User: The target is the bacterial crossover junction endodeoxyribonuclease RuvC.

Target sequence: MQRFIRILGIDPGTRTTGFGIVEQCGFDVHFVCCGVIKSTVSLPMHSRLQEIYDGICEVMEKHTPHHAAIENVFMAKNPSSAIKLGQARGVLLLAASKFHLPLQEFSAKAVKQAVVGYGQAGKEQMQQAVRALLKLSATPSSDAADALAVAMCCASHLAVNRVADKVRQ

Starting minibinder: RDEEEYARLIELLNRAGREYAERVRELARSPEERERYFDAFEDAAAEVLRKGDDFPEDFVDEVLELAQ

Computed backbone of the complex, before any changes:
């Protein structure tokens, strides 16, 4: 059986957090799964954060990834939204720590460049690029596609880092 | 080195690596063969970087020949 590095990509959100998992061998990347974790908007924030945490922990338990990757938060002009997104990111980071996952963070620009080839791609372009590169039969939702793109970006960086490590040998 | 050079390296290697992976999917008949093909790619890419060369246009084809 071939050894793969399994990478969990995370697109944080207080209402909807996207997740996507790929497996990598060298520069080859295969789809494993994707989906979303929704919080219950009518609950207080501390309960919604528990839902997000529990949801991502279930994904980590079920799929046993070797690496986690998360998208950086773009600076919002609304301080309240920025704080809430930071809280959601915080529980996702805590989950990665609980499962002892190495975690890398990527900007939206870096993710788009890695997947689409340029940094200003729109949502439809990202969804189509993810579908094409992972050879999916259906287009994933926007949040799931963004999470898969984060995982693919991480895969590209890990592959390049292996080359860089060999340069030093 | 600096952030701009690293970003350019990632872009170049990612493009070549995706092309190579497509070719390897058609050529490799076992997981062990796939690993050997990708080890060859990584070794060749590391050698180009050690020399400070630009990646040649036929890099993927050259590596495939060496891996066989």
């Amino acid at each position: 059986m071939q050894r793969f590095i399994r990478i969990l990509g995370i697109d944080p959100g207080t209402r909807t957090t996207g997740f996507g998992i790929v497996e990598q061998c060298g520069f080859d990347v295969h789809f494993v799964c994707c989906g979303v974790i929704k919080s219950t908007v009518s609950l207080p924030m501390h309960s919604r954060l528990q839902e997000i945490y529990d949801g991502i922990c279930e994904v980590m338990e079920k799929h046993t990834p070797h690496h986690a990757a998360i998208e950086n938060v773009f600076m919002a002009k609304n301080p309240s939204s920025a704080i809430k997104l930071g809280q959601a990111r915080g529980v996702l980071l805590l989950a990665a720590s609980k499962f002892h996952l190495p975690l890398q963070e990527f900007s939206a620009k870096a993710v788009k460049q890695a997947v689409v080839g340029y940094g200003q791609a729109g949502k439809e372009q990202m969804q189509q690029a993810v579908r094409a590169l992972l050879k999916l039969s259906a287009t994933p939702s926007s949040d799931a596609a963004d999470a898969l793109a984060v995982a693919m970006c991480c895969a590209s960086h890990l592959a390049v880092n292996r080359v860089a490590d060999k340069v030093r040998q | 080195r600096d952030e701009e050079e690293y970003a350019r390296l990632i872009e170049l290697l990612n493009r070549a690596g995706r092309e190579y992976a497509e070719r390897v999917r058609e050529l490799a008949r076992s997981p062990e063969e796939r690993e050997r093909y990708f080890d060859a790619f990584e070794d060749a890419a590391a050698e180009v970087l050690r020399k400070g060369d630009d990646f040649p246009e036929d890099f993927v084809d050259e590596v495939l020949e060496l891996a066989q």

Reply: All structures and binding outcomes here come from prediction rather than measurement.

User: Is binding preserved when the binder carries P31->A + R50->H?

Reply: No, predicted binding is reduced, so the start remains the working design. Both sites are in binder helix 2. A31 keeps proline's contact with target Q2, but H50 loses arginine's hydrogen bonds to the backbone of target K166 and V167 and only grazes V167. Histidine's shorter reach may be the problem, though the trial doesn't separate the mutations.

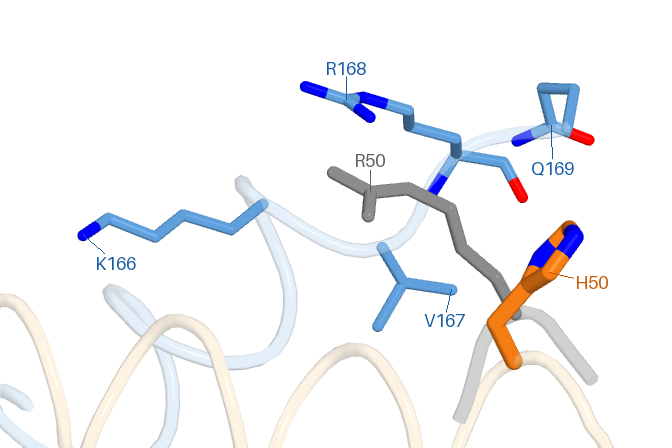
R50->H near target K166 and V167, with the old side chain gray, the new one orange and target residues blue. Only one of the repeated predictions is pictured each time, with dashes for its possible hydrogen bonds; the text counts only contacts that most of the models share.

User: How would you rate E22->S, in helix 1?

Reply: Most likely neutral for predicted binding, and it isn't kept. Serine gives up the salt bridge to target K135 and finds no lasting replacement, which suggests that this charge pair adds little.

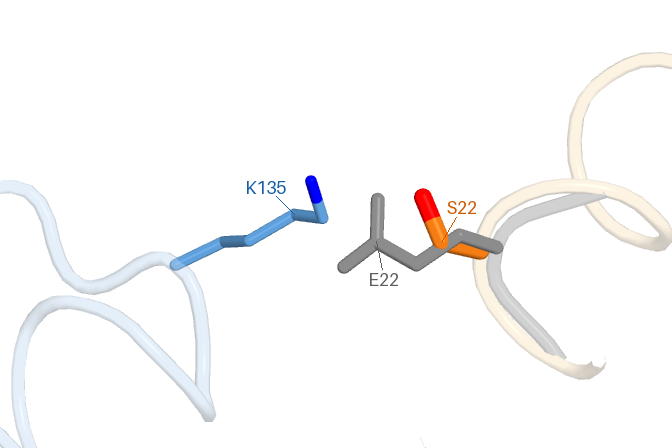
E22->S beside target K135.

User: Does D43->S, in helix 2, undermine the working design?

Reply: No, it keeps pace in the prediction, though it isn't adopted. Aspartate's salt bridge with target K166 dwindles to a faint touch. Binder E42 also pairs with that lysine, which may make D43 dispensable.

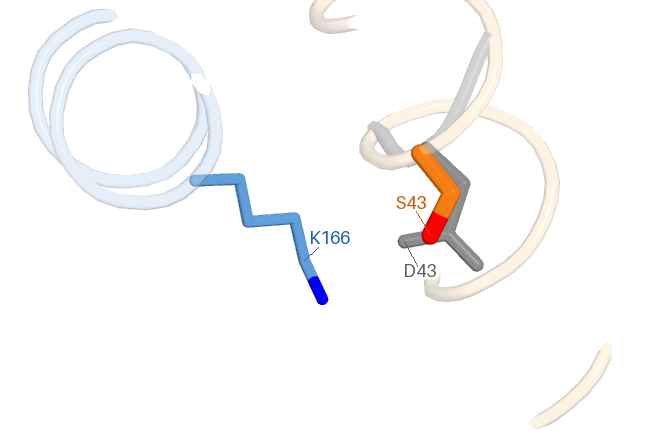
D43->S beside target K166.

User: Does binding survive E42->Y + A46->E?

Reply: It is predicted to fall sharply, and the pair is dropped. E42 forms salt bridges with target R162 and K166, while A46 nestles against target K166 and V167. The variant can't be placed reliably, so its contacts are unknown. Lost charge pairing or crowding at the alanine site could be responsible.

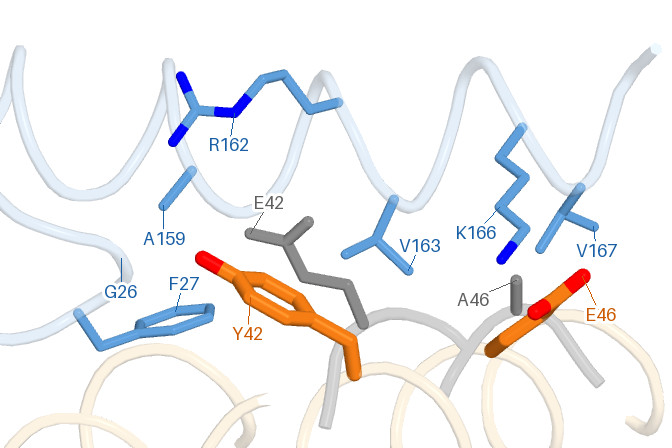
E42->Y + A46->E near target R162, V163, K166 and V167.

User: What is your rating of R25->M, in helix 1?

Reply: Very harmful, by the prediction, so R25 stays. Arginine forms a salt bridge with target D28 and a hydrogen bond to the backbone of target V29. Methionine can supply neither, which probably explains why no trustworthy binding arrangement emerges.

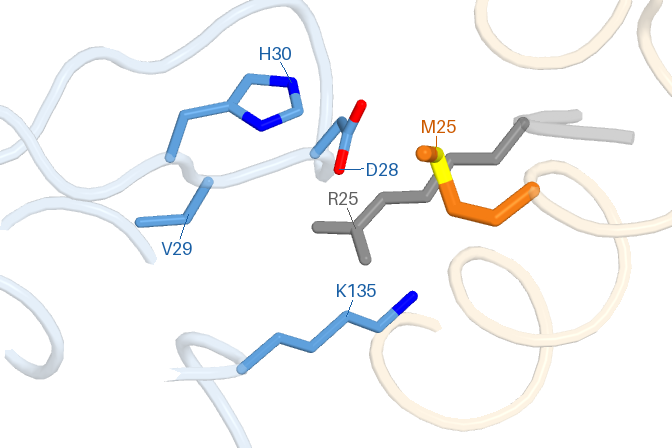
R25->M near target D28, V29, H30 and K135.

User: Does P31->R undercut what the working design does well?

Reply: No, it is predicted to build on it, and this becomes the working design. Proline touches target Q2, whereas arginine lies against target F4 and forms a salt bridge with target E23. Binder R34 also shifts from target C25 to F4. A long, positive side chain seems to suit an aromatic ring with an acid nearby.

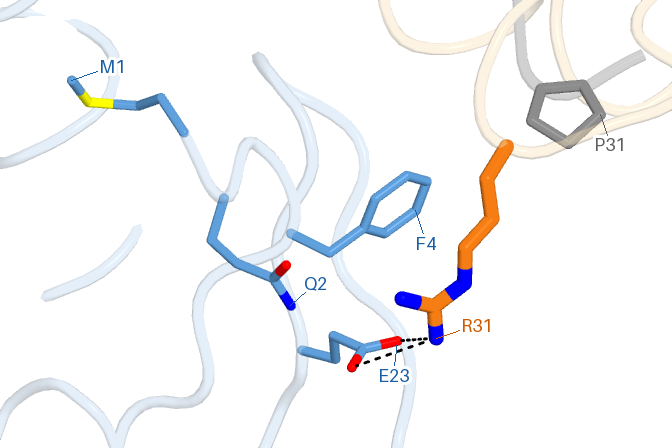
P31->R near target Q2, F4 and E23.

User: Is binding retained with R31->Y + R50->W?

Reply: No, a large loss is predicted, and both arginines stay. Tyrosine cannot form the salt bridge with target E23, and rigid tryptophan is unlikely to reproduce the hydrogen bonds to the backbone of target K166 and V167. With no dependable model of the complex, either could be responsible.

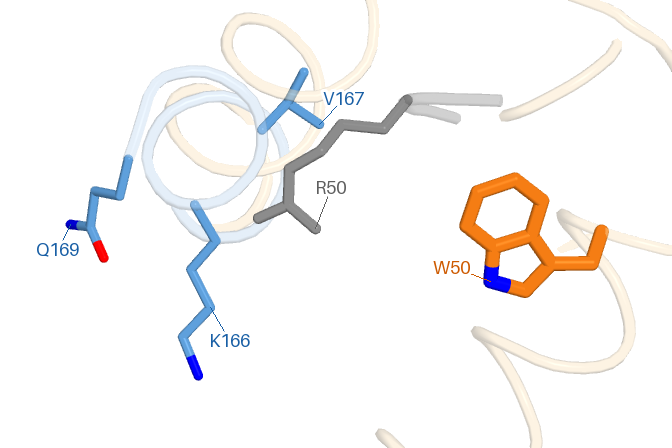
R50->W near target K166 and V167, with the variant laid onto the earlier design's pose.

User: How do you rate A45->N + A46->Y?

Reply: Most likely very harmful to predicted binding, so neither is kept. These helix 2 alanines sit against a target helix, A45 at V163 and A46 at K166 and V167. The variant's position is uncertain, but larger side chains plausibly keep the helices from approaching closely.

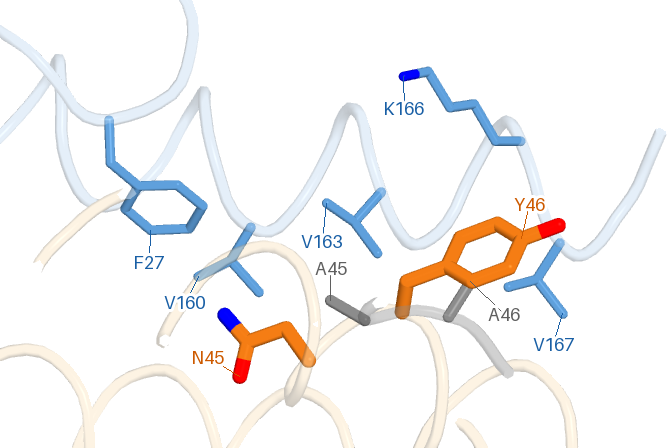
A45->N + A46->Y near target V163, K166 and V167.

User: Does D43->E + L49->I set the working design back?

Reply: No, the prediction has it keeping pace, and the working design stands. I49 meets target V167 as leucine does. E43 rests against target K166 without a salt bridge, and binder E42 loses its own bridge there, so pairing with this lysine appears optional.

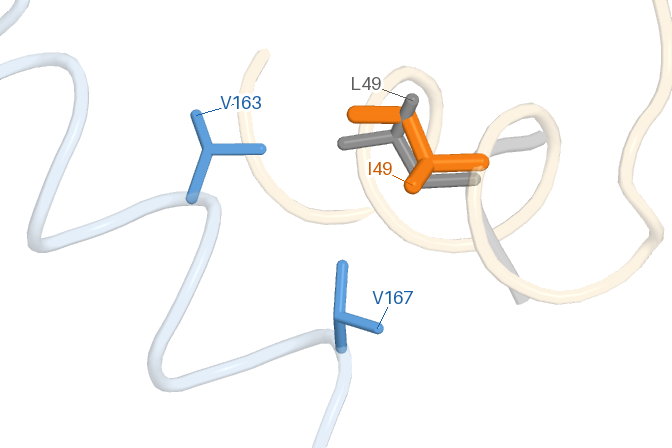
L49->I beside target V163 and V167.

User: Is binding preserved with E22->Q?

Reply: Yes, it is essentially preserved in the prediction, and E22 stays. Glutamine is similar in size but uncharged, and holds no steady contact with target K135. As with serine, losing the salt bridge costs little.

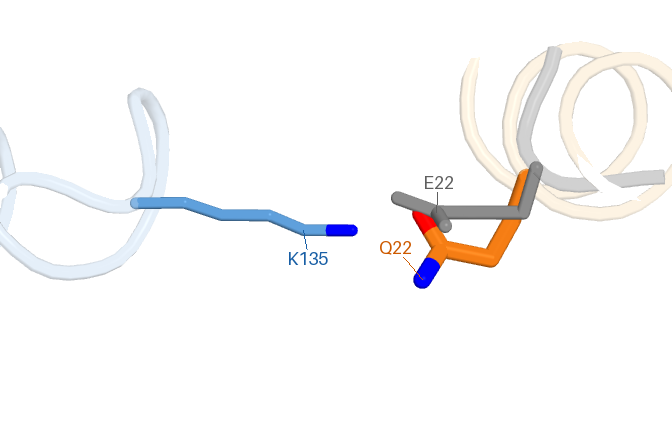
E22->Q beside target K135.

User: Rate I10->V + A21->K, both in helix 1.

Reply: They are predicted to be very harmful and are discarded. V10 still meets target V160, and K21 touches target D28 without forming a salt bridge. Binder R25 loses its hydrogen bond to target V29, while binder E35 and E42 lose contact with target R3 and R162, respectively. Lysine may crowd R25, but its effect isn't isolated.

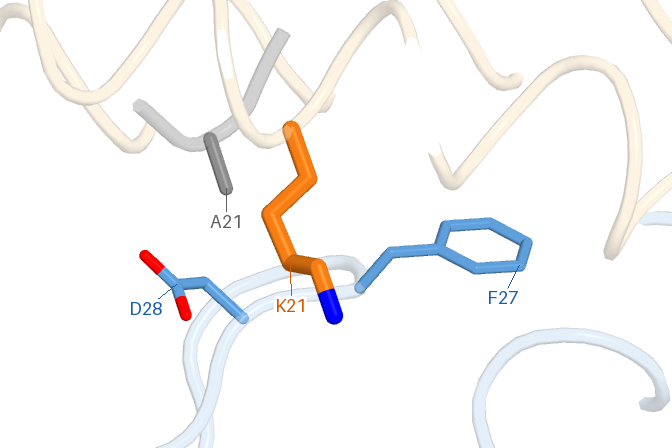
A21->K beside target F27 and D28.

User: Does E35->L, in helix 2, undermine the working design?

Reply: No, it improves predicted binding and is carried forward. Like glutamate, leucine lies against target R3 and F4, but a nonpolar side chain probably suits the phenyl ring and arginine's hydrocarbon stem better. The gain comes even though binder N14 loses its hydrogen bond to target S156 and binder R34 leaves F4.

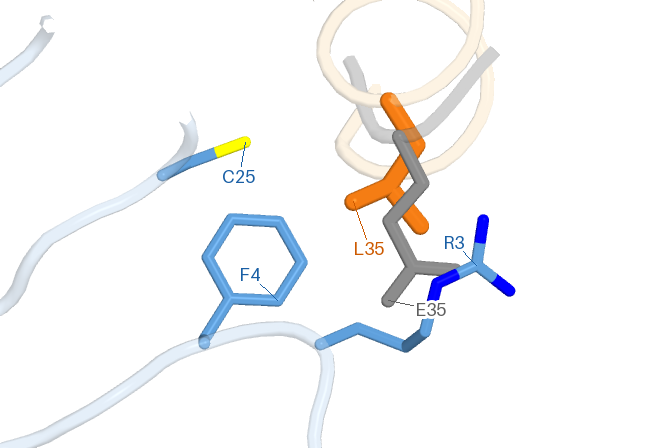
E35->L near target R3, F4 and C25.

User: Does binding hold up with L13->V, in helix 1?

Reply: No, it weakens in the prediction, so leucine stays. Both residues touch the hydrophobic patch of target F27, V160 and V163, and binder R25 now loses contact with target H30. Valine probably fills the patch less fully, and it is also less favorable in a helix.

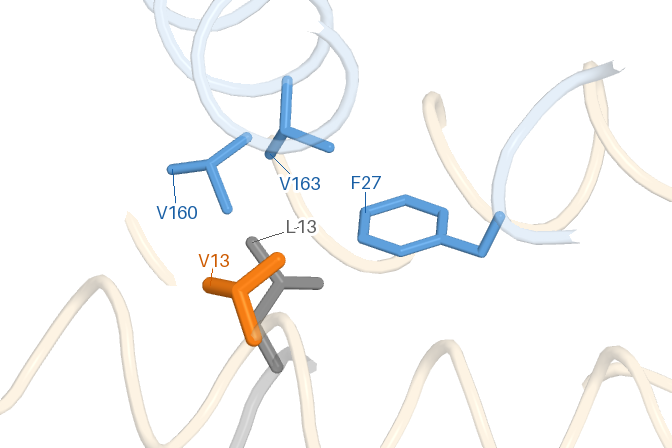
L13->V among target F27, V160 and V163.

User: How does G17->Y rate, in the same helix?

Reply: Strongly harmful to predicted binding, and it is rejected. Glycine hardly reaches target F27, whereas tyrosine presses against it and hydrogen bonds to target D28. However, binder A21 and R25 lose their close packing with D28, and R25 loses its hydrogen bond to target V29. The ring seems to gain contacts by displacing more valuable ones.

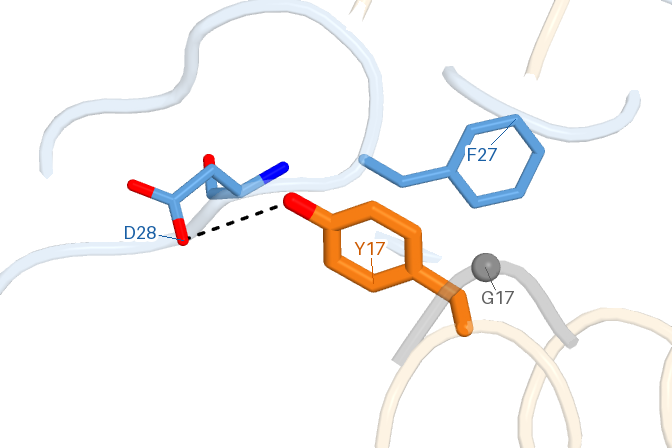
G17->Y beside target F27 and D28.

User: Does R25->L + D43->W erode the working design's strengths?

Reply: Yes, severely in the prediction, so neither is adopted. L25 rests against target L133 and K135, giving up arginine's links to target D28, V29 and H30. W43 loses the salt bridge with target K166 and finds no stable partner. The earlier trials at these positions point to losing R25 as the likelier cause.

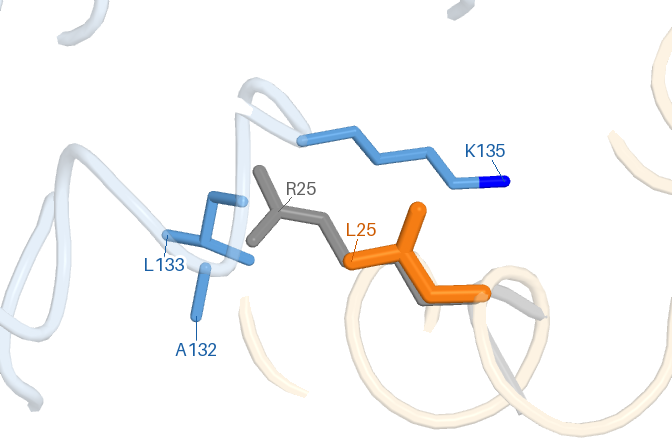
R25->L near target L133 and K135, with the old binder laid onto the new pose.

User: Is binding preserved with R34->Q + F38->V, in helix 2?

Reply: It is predicted to be preserved and improved, making this the working design. Q34 replaces arginine's salt bridge to target D28 with a hydrogen bond and lies against target F4 and C25. V38 keeps phenylalanine's contacts with target C25 and G26 but not F27 and D28. Smaller side chains may settle better here, though neither mutation can be credited alone.

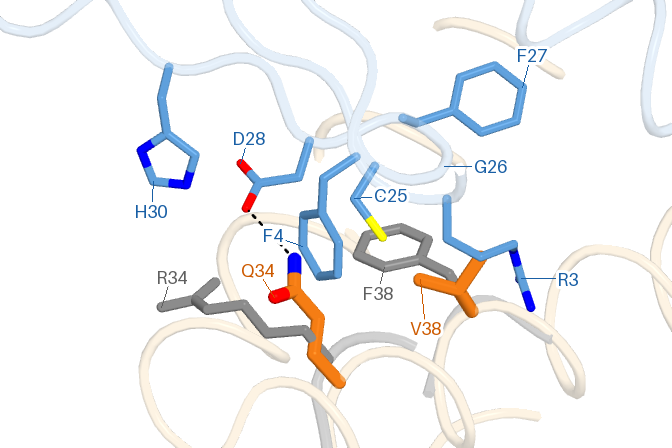
R34->Q + F38->V near target F4, C25, G26, F27 and D28.

User: What rating would you give I10->S + A21->I?

Reply: Most likely harmful to predicted binding, and they aren't kept. S10 still touches target V160 but offers less nonpolar surface. I21 reaches target F27 as well as D28, while binder R25, Q34 and V38 lose packing with target D28, C25 and G26, respectively. Either a smaller residue at 10 or a larger one at 21 could explain the decline.

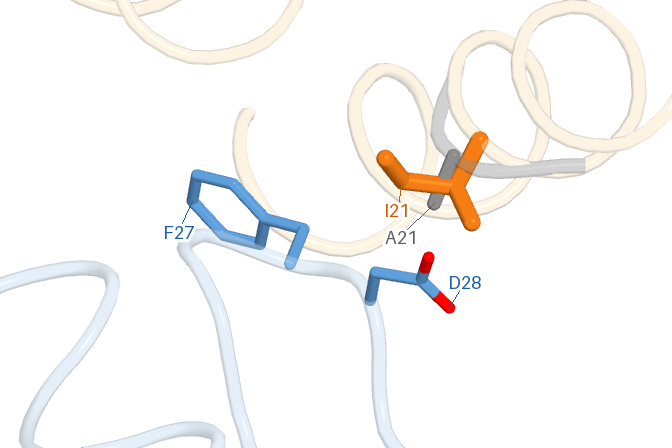
A21->I beside target F27 and D28.

User: Does L35->M + L49->I undermine the working design?

Reply: Yes, it lowers predicted binding, so both leucines stay. M35 still meets target R3 and F4, and I49 still meets target V167. Binder E42 gains a salt bridge to R3, while binder A45 loses target V163. These contacts don't clearly explain the result, though the tolerance of L49->I in an earlier pair casts some suspicion on methionine.

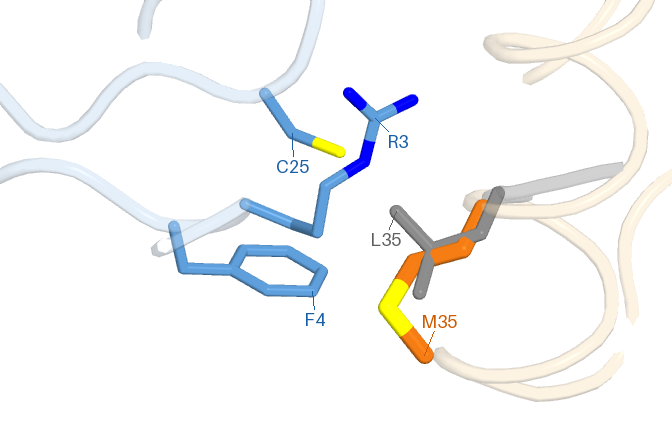
L35->M near target R3, F4 and C25.

User: Is binding maintained with G17->F + R50->A?

Reply: No, the predicted drop is large, and the pair is set aside. F17 puts a ring against target F27 and D28, where glycine leaves room. A50 loses the hydrogen bond to the backbone of target K166 and scarcely reaches V167. Binder A45 and L49 also lose target V163 and V167, respectively. Both crowding at 17 and a looser helix 2 may contribute.

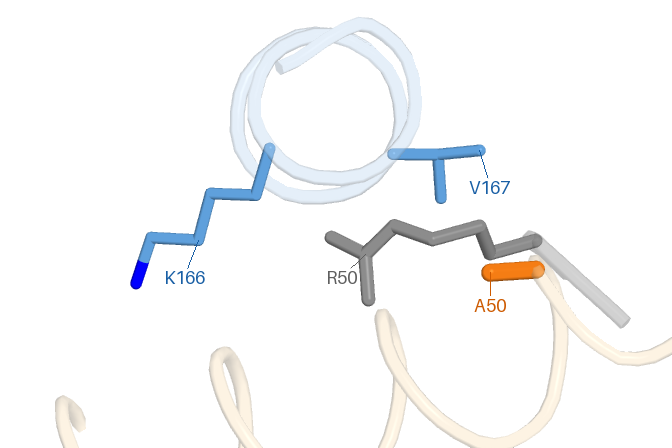
R50->A beside target K166 and V167.

User: Which design is best overall, and what does this target want from a binder?

Reply: The best carries P31->R + R34->Q + E35->L + F38->V. It is predicted to bind far better than the start, with a confidently modelled interface.

Final sequence: RDEEEYARLIELLNRAGREYAERVRELARSREEQLRYVDAFEDAAAEVLRKGDDFPEDFVDEVLELAQ

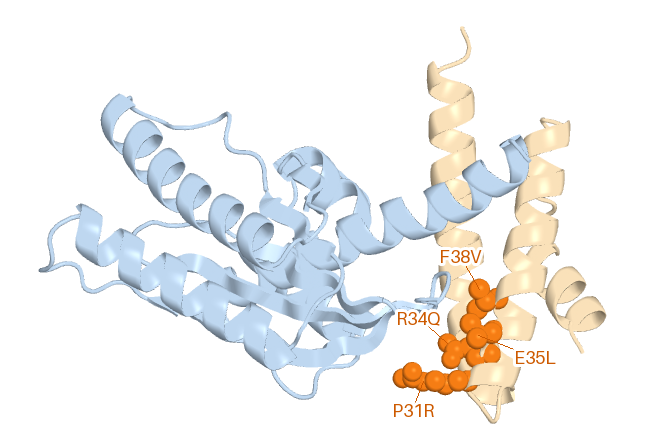
The whole final complex, with the target pale blue, the binder pale orange and side chains that differ from the start as orange spheres.

In binder helix 1, the predictions favor arginine at 25, reaching target D28 and the V29 backbone, and leucine at 13, filling the patch of target F27, V160 and V163. Glycine at 17 seems to leave needed room. Alanine at 21 and isoleucine at 10 also look preferable, though they change only together.

In helix 2, where all the gains arise, they favor arginine at 31 for target F4 and E23, leucine at 35 for target R3 and F4, and the pairing of Q34 with V38 around target C25. Further along, evidence from paired mutations supports keeping E42 near target R162, alanines at 45 and 46 against the target helix, and R50 reaching the K166 backbone. Leucine at 49 covers target V167, with isoleucine tolerated in one pairing.

The salt bridges from binder 22 and 43 appear dispensable. The predictions argue against replacing R25 with a nonpolar residue, shortening L13, or adding bulk at the binder's small interface residues, even when that bulk makes new contacts.